User: How can a binder cover a greasy patch bordered by both positive and negative charges? That is the problem on the DNA-binding protein HU-beta from Bilophila.

Target: MASKSTKKDLVQHIAKALEVSPVEAERVMLVVMRYVRRQLLEDTSVILPGIGTLAVTETAARLGRNPHTGQPVPIPPRKTIKLKVSKDLKEAMEPSETVRTGGADFDAQ

Starting minibinder: HNNSGDVHELLQLILDMLLSGKVPIEEIKELVRRLEGSDDPDVKEAVSAGKIALKAMERRARRRRAS

The two are predicted to dock like this:
Amino acid sequence: MASKSTKKDLVQHIAKALEVSPVEAERVMLVVMRYVRRQLLEDTSVILPGIGTLAVTETAARLGRNPHTGQPVPIPPRKTIKLKVSKDLKEAMEPSETVRTGGADFDAQ
Amino acid sequence: HNNSGDVHELLQLILDMLLSGKVPIEEIKELVRRLEGSDDPDVKEAVSAGKIALKAMERRARRRRAS
């Protein structure tokens, strides 16, 4: 069976980690996801500690061709999003050792 | 003043909390206090998430004192 994490799994994890109800956990999750989406739409990269950076990048403008006429057609720059995986996560994926970092242990400052 | 900046800062703190487990509880408290009472749905949403984070952190602080 292929392993997939679902929205429900994430909500339950947050609920456990924060010791809040699933309804409250889902609210926090959705607020954060809307924030990430908004930042990306505003050309702002988002740092995901322990995972990497969701970076907004842009392809270069170039000339394509109309497939029907063969004439040059300008292709405008397009925005895309890439995950630049952190070094910490890349190294953890190479060795068999379990990564001990994560968001489950919350401390007041 | 700048509710938009305060909302972004609060949401970034909550994101950092979820991923790192470290929370500057006093900064979250101050931002929630400054933003509470707004009629803007985006602000209300952020405040609601901030209050949940504060509740979670207060529970953890109480447990530490008890142990």
């Amino acid at each position: 069976m292929a392993s997939k994490s679902t929205k429900k799994d994430l909500v339950q994890h947050i609920a456990k980690a924060l010791e809040v109800s699933p309804v409250e956990a889902e609210r926090v999750m959705l607020v954060v996801m809307r924030y990430v989406r908004r930042q990306l739409l505003e050309d702002t990269s988002v740092i995901l500690p322990g995972i990497g950076t969701l970076a907004v990048t842009e392809t270069a403008a170039r000339l394509g061709r109309n497939p029907h006429t063969g004439q040059p057609v300008p292709i405008p720059p397009r925005k895309t999003i890439k995950l630049k995986v952190s070094k910490d996560l890349k190294e953890a994926m190479e060795p068999s050792e379990t990564v001990r970092t994560g968001g489950a242990d919350f401390d007041a400052q | 003043h700048n509710n938009s900046g305060d909302v972004h800062e609060l949401l970034q703190l909550i994101l950092d909390m979820l991923l790192s487990g470290k929370v500057p509880i006093e900064e979250i408290k101050e931002l929630v206090r400054r933003l509470e009472g707004s009629d803007d749905p985006d602000v209300k949403e952020a405040v609601s998430a901030g209050k949940i984070a504060l509740k979670a952190m207060e529970r953890r602080a109480r447990r530490r004192r008890a142990s």

Advisor: Binder helices 1 and 3 cover the target's Val28, Val31, Val32 and Tyr35, with salt bridges around the edge. All structures and effects on binding here are computed, not measured.

User: Binder Leu15 contacts target Val32 and Leu48, and Arg63 pairs with target Glu19. How does Leu15→Tyr + Arg63→Tyr affect affinity?

Advisor: Predicted affinity decreases. Tyr15 hydrogen-bonds to the target's Pro49 backbone but leaves Val32, and the salt bridge disappears. Either loss could contribute.

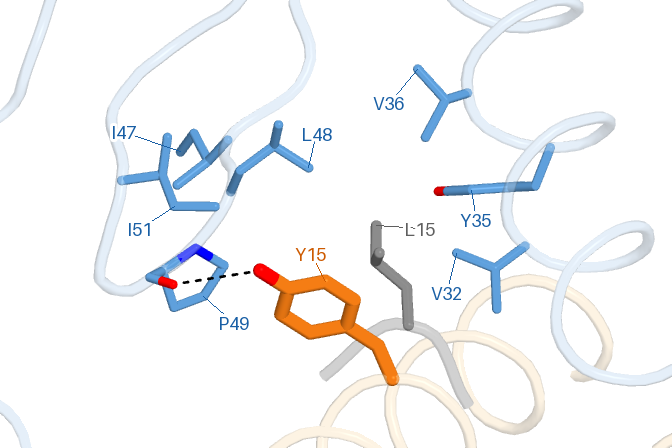
Leu15→Tyr near target Val32, Leu48 and Pro49, with the old side chain gray, the new orange and the target blue. Only one of the repeated predictions is pictured each time, with dashes for its possible hydrogen bonds; a bond that most other predictions lack is treated as absent in the text.

User: His8 grazes target Tyr35 and Gln39; Ala53 has no lasting contact. Should His8→Arg + Ala53→Val increase affinity?

Advisor: Yes, an increase is expected, and this becomes the baseline. Arg8 lies against target Tyr35 while Val53 stays unengaged, suggesting that covering the ring helps, though neither mutation is isolated.

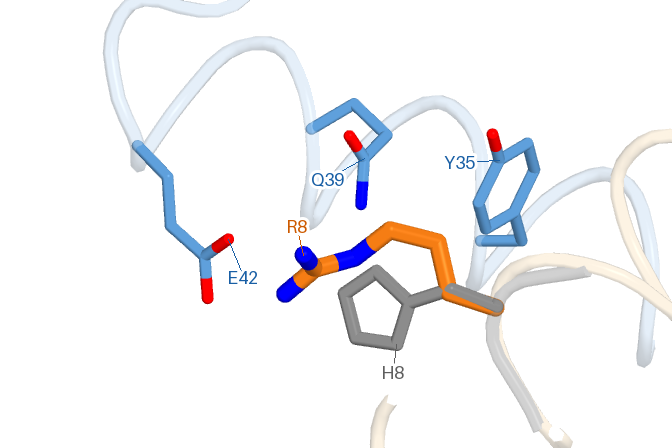
His8→Arg near target Tyr35 and Gln39.

User: Leu19 touches target Leu48 and Pro49, Ile52 target Glu24, Arg27 and Val28, and Arg63 target Glu19. Might Leu19→Val + Ile52→Arg + Arg63→Asn bind more poorly?

Advisor: Yes, much poorer binding is expected. Arg52 approaches target Arg27, probably repelling it. Val19 shifts toward target Ile51, and Asn63 loses the salt bridge.

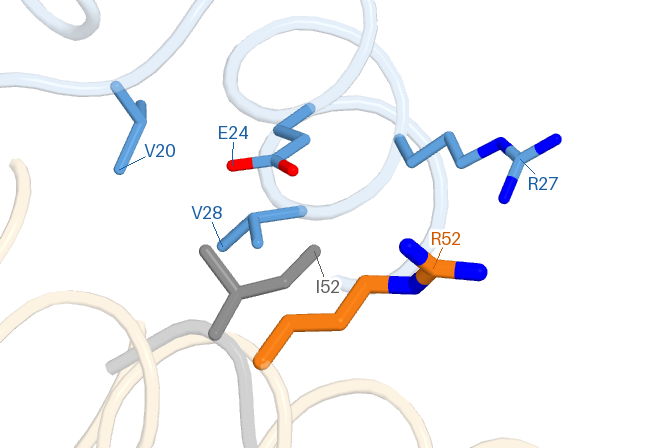
Ile52→Arg near target Glu24, Arg27 and Val28.

User: Leu11 meets target Val31 and Tyr35, Leu15 target Val32 and Leu48, and Met57 brushes target Leu18. Evaluate Leu11→Met + Leu15→Ile + Met57→Leu.

Advisor: Computed affinity increases, so all three join the baseline. Met11 adds target Val32, Ile15 trades target Leu48 for Tyr35, and Leu57 makes no lasting contact. Flexible methionine and branched isoleucine may together fit the target helix more closely.

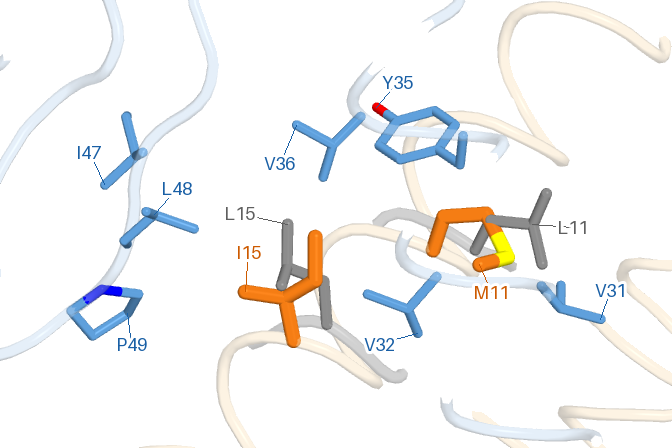
Leu11→Met + Leu15→Ile near target Val31, Val32 and Tyr35.

User: Glu45 touches target Val31 and pairs with its Arg34; Ala49 meets target Val28 and Val31. Is Glu45→Asp + Ala49→Val expected to help?

Advisor: No; little change is expected, and the baseline stays. Both new residues also reach target Arg27, but binder Val53 loses a contact it had acquired with target Val28, perhaps offsetting that.

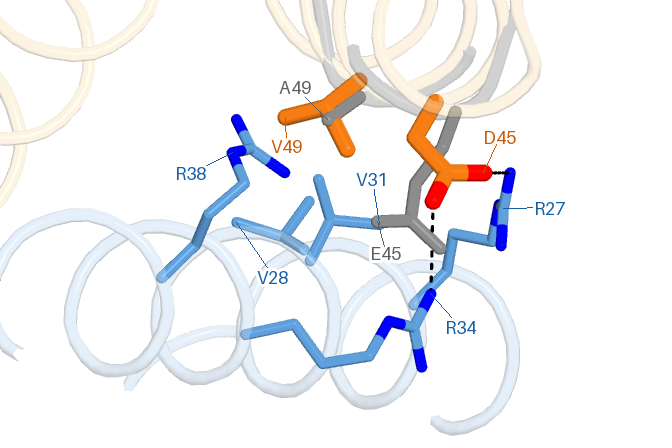
Glu45→Asp + Ala49→Val near target Arg27, Val31 and Arg34.

User: Val7 and Arg65 lack stable target partners, unlike Glu45. Might Val7→Lys + Glu45→Asp + Arg65→Ala weaken binding?

Advisor: No; predicted binding is similar, and the mutations are not kept. Asp45 preserves the bridge to target Arg34, so either acid seems adequate. Lys7 nears target Arg38 without an evident net penalty, and Ala65 remains free.

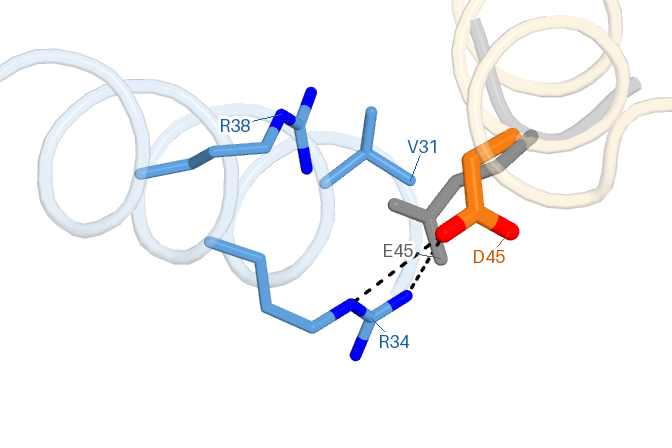
Glu45→Asp near target Val31 and Arg34.

User: Ile14 skims target Val28 and Val32, Asp42 pairs with target Arg38, and Arg60 hydrogen-bonds to the target's Ala17 backbone. Evaluate Ile14→Tyr + Asp42→Lys + Arg60→Tyr.

Advisor: Modelled affinity falls sharply. Lys42 puts a positive charge beside target Arg38, a plausible cause. Tyr14 reaches target Val32 and Tyr60 target Glu19, but hydrophobic contacts elsewhere disappear.

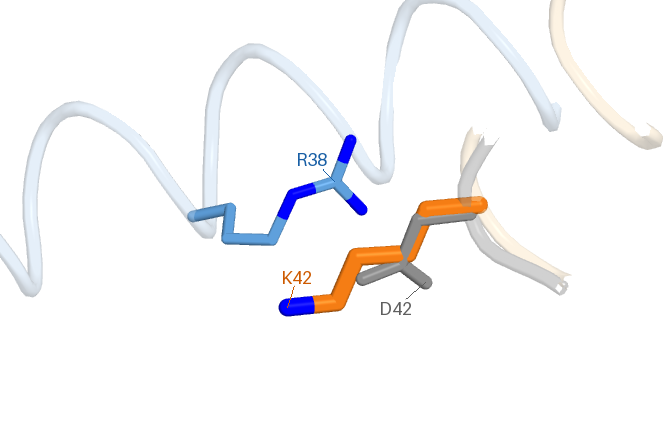
Asp42→Lys near target Arg38.

User: Gln12, Arg59 and Arg60 hydrogen-bond to the target backbone at Ile47, Glu19 and Ala17, respectively. Should Gln12→Leu + Arg59→Glu + Arg60→Ser raise affinity?

Advisor: No; a decrease is expected. Those bonds vanish, as does binder Arg8's bond to target Gln39. Leu12 only skims target Tyr35, probably too little to compensate.

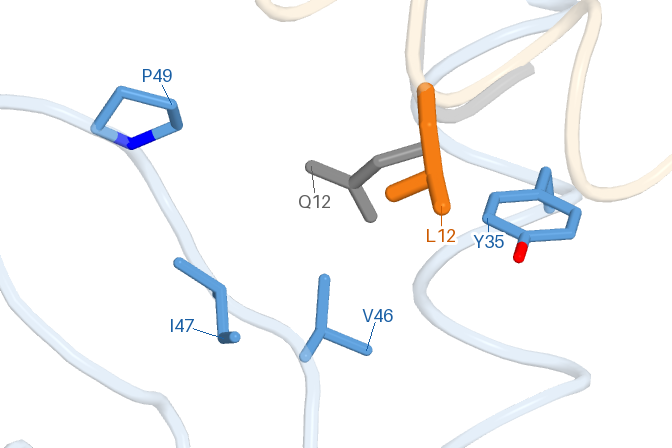
Gln12→Leu near target Tyr35 and Ile47.

User: Met17 rests on target Leu18, Leu19 on target Leu48 and Ile51, and Arg60 bonds to target Ala17. Might Met17→Val + Leu19→Met + Arg60→Lys bind less well?

Advisor: No; similar binding is predicted, leaving the baseline unchanged. Val17 loosens its contact, Met19 covers target Pro49 and Ile51, and Lys60 keeps the backbone bond. Conserving each side chain's character seems sufficient here.

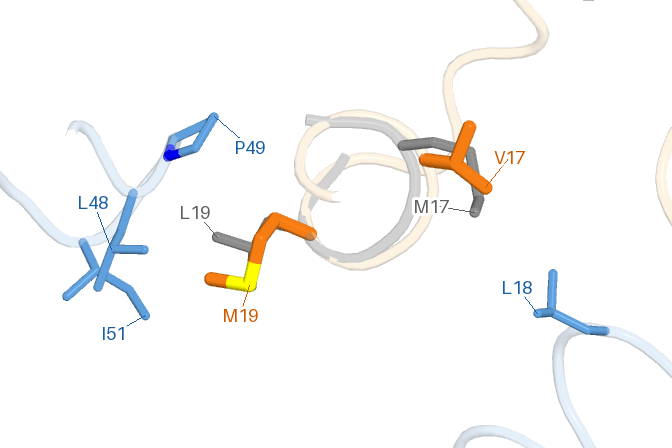
Met17→Val + Leu19→Met near target Leu18, Pro49 and Ile51.

User: What does Leu19→Met + Ile52→Val do, given Leu19's same contacts and Ile52's with target Glu24, Arg27 and Val28?

Advisor: Predicted affinity drops greatly. Met19 sits as in the previous step, where it is tolerated, so suspicion falls on Val52. One carbon shorter, it no longer rests against target Arg27.

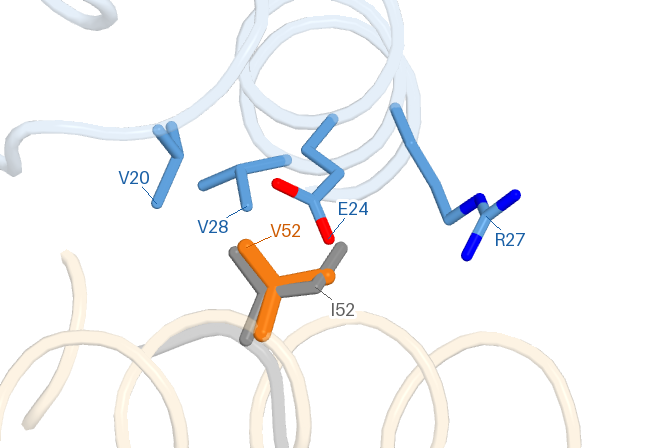
Ile52→Val near target Glu24, Arg27 and Val28.

User: Met11 spans target Val31, Val32 and Tyr35, Glu45 pairs with target Arg34, and Val53 touches target Val28. Would Met11→Gly + Glu45→Met + Val53→Met improve affinity?

Advisor: No; a large decrease is expected. Glycine gives up most of that packing and may destabilize the helix, while Met45 keeps contact but cannot pair charges. Met53's added reach to target Leu18 apparently cannot compensate.

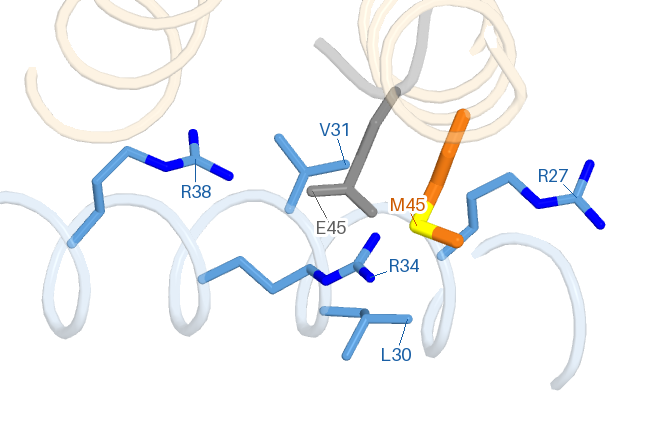
Glu45→Met near target Val31 and Arg34.

User: Gln12 bonds to the target's Ile47 backbone, and Ala56 touches target Leu18. Might Gln12→Glu + Ala56→Lys bind more poorly?

Advisor: Yes, far poorer binding is predicted. Glu12 loses the backbone bond, plausibly because it lacks glutamine's hydrogen-bond donor. Lys56 bonds to target Ala17, but binder Arg60 stops doing so.

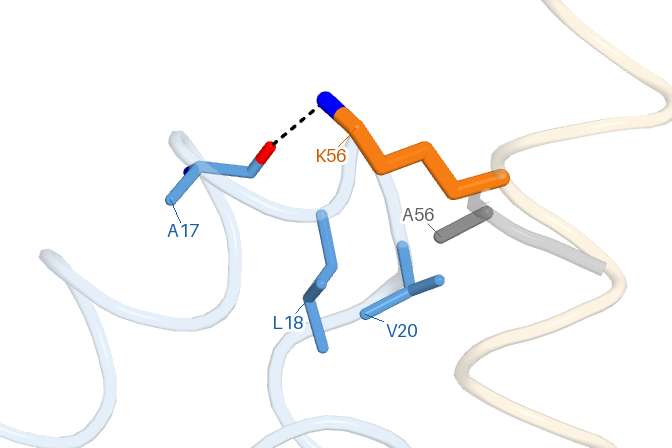
Ala56→Lys near target Ala17 and Leu18.

User: Arg8 engages target Tyr35 and Gln39, and Ala56 target Leu18. Evaluate Arg8→Met + Ala56→Ile.

Advisor: Computed affinity decreases steeply. Ile56 adds target Val20, but Met8 hardly reaches either of arginine's partners. Losing both ring packing and a hydrogen bond may explain the fall.

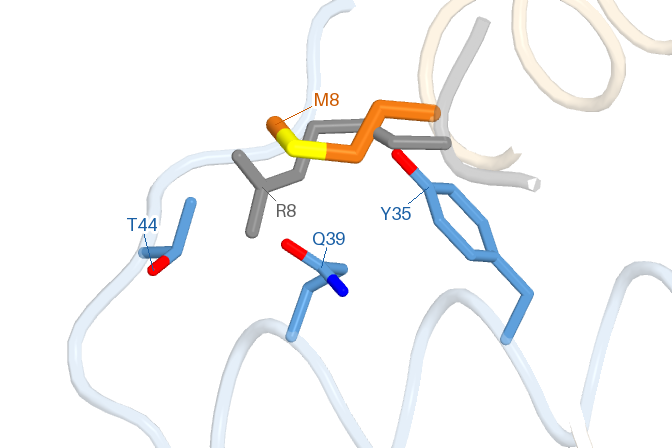
Arg8→Met near target Tyr35 and Gln39.

User: Ala56, Arg60 and Arg63 contact target Leu18, Ala17 and Glu19, respectively. Should Ala56→Tyr + Arg60→Val + Arg63→Met strengthen binding?

Advisor: No; no real change is expected, so the baseline holds. Tyr56 stays on target Leu18 while Val60 and Met63 disengage. Binder Arg59 gains a salt bridge to target Glu19, possibly compensating.

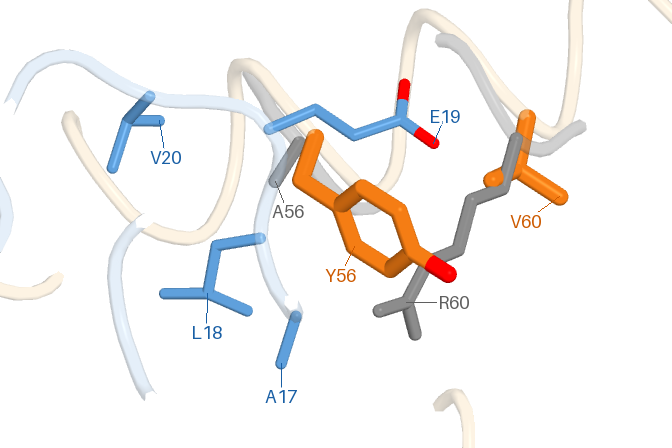
Ala56→Tyr + Arg60→Val near target Ala17, Leu18 and Glu19.

User: Arg8 meets target Tyr35 and Gln39, and Ile15 target Val32 and Tyr35. Might Arg8→Trp + Ile15→Val weaken binding?

Advisor: Yes, much weaker binding is expected. Trp8 touches both partners without the hydrogen bond, and the shorter Val15 only brushes target Val32. Both changes could matter.

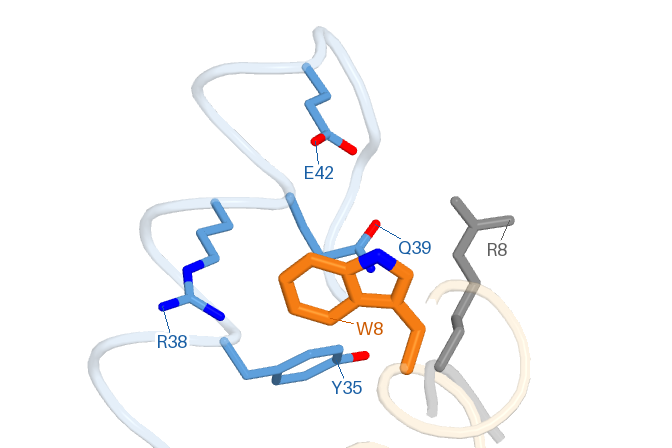
Arg8→Trp near target Tyr35 and Gln39.

User: Binder Leu18 lightly touches target Leu18, Val28 and Val32; Glu45 pairs with target Arg34, and Ala56 meets target Leu18. Evaluate Leu18→Met + Glu45→Trp + Ala56→Leu.

Advisor: Predicted affinity is far lower. This variant cannot be placed reliably on the target, so contacts offer no explanation.

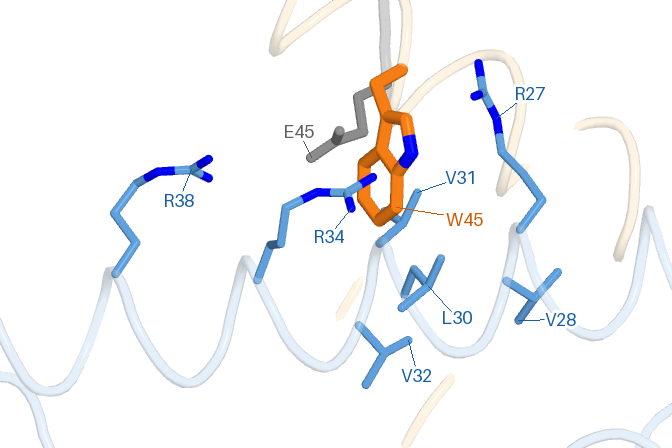
Glu45→Trp, overlaid on the baseline's pose, near target Val31 and Arg34.

User: Gln12, Ala56 and Arg63 contact target Ile47, Leu18 and Glu19, respectively. Is Gln12→Leu + Ala56→Trp + Arg63→Asn expected to increase affinity?

Advisor: No; a large decrease is expected. Trp56 spreads across target Ile14, Leu18, Val20 and their neighbours, yet binder Met17 leaves target Leu18, and the backbone bond and salt bridge go. The added packing seemingly cannot repay those losses.

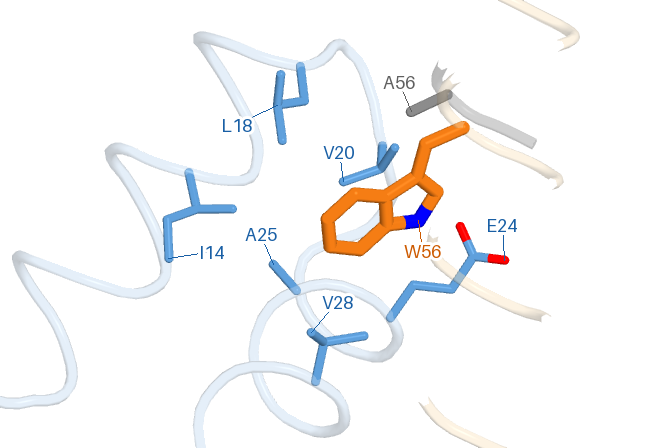
Ala56→Trp near target Ile14, Leu18, Val20 and Val28.

User: Which design comes out best, and what does this target want?

Advisor: The design carrying His8→Arg + Leu11→Met + Leu15→Ile + Ala53→Val + Met57→Leu is predicted to bind far better than the start, with a confidently modelled interface.

Final sequence: HNNSGDVRELMQLIIDMLLSGKVPIEEIKELVRRLEGSDDPDVKEAVSAGKIVLKALERRARRRRAS

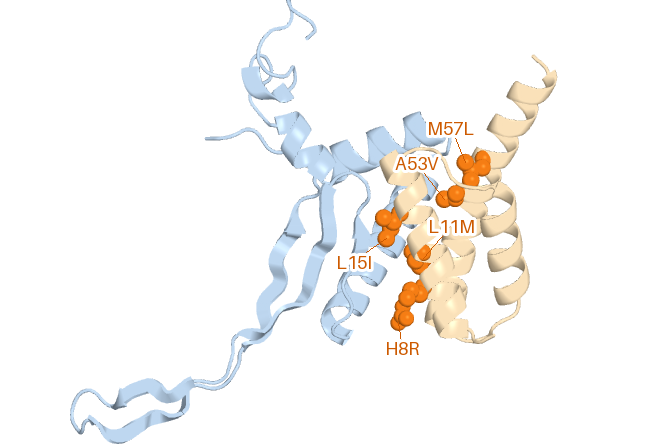
The final complex, with the target pale blue, the binder pale orange and mutated side chains as orange spheres.

On binder helix 1, the predictions favor hydrophobic Met11 and Ile15 over target Val32 and Tyr35, flanked by the hydrogen-bond donors Arg8 and Gln12, with leucine or methionine at 19. On helix 3, they favor isoleucine at 52 and acids at 42 and 45, facing target Arg38 and Arg34.

Binder positions 60 and 63 look more forgiving. Alanine suffices at 56; tyrosine is tolerated there, so bulk alone cannot explain the other losses at that position.

Because the mutations come in groups, individual preferences remain inferences. The predictions argue against shrinking binder residues 11, 15 or 52, removing the donors at 8 and 12, or putting positive charges at 42 and 52, opposite the target's arginines.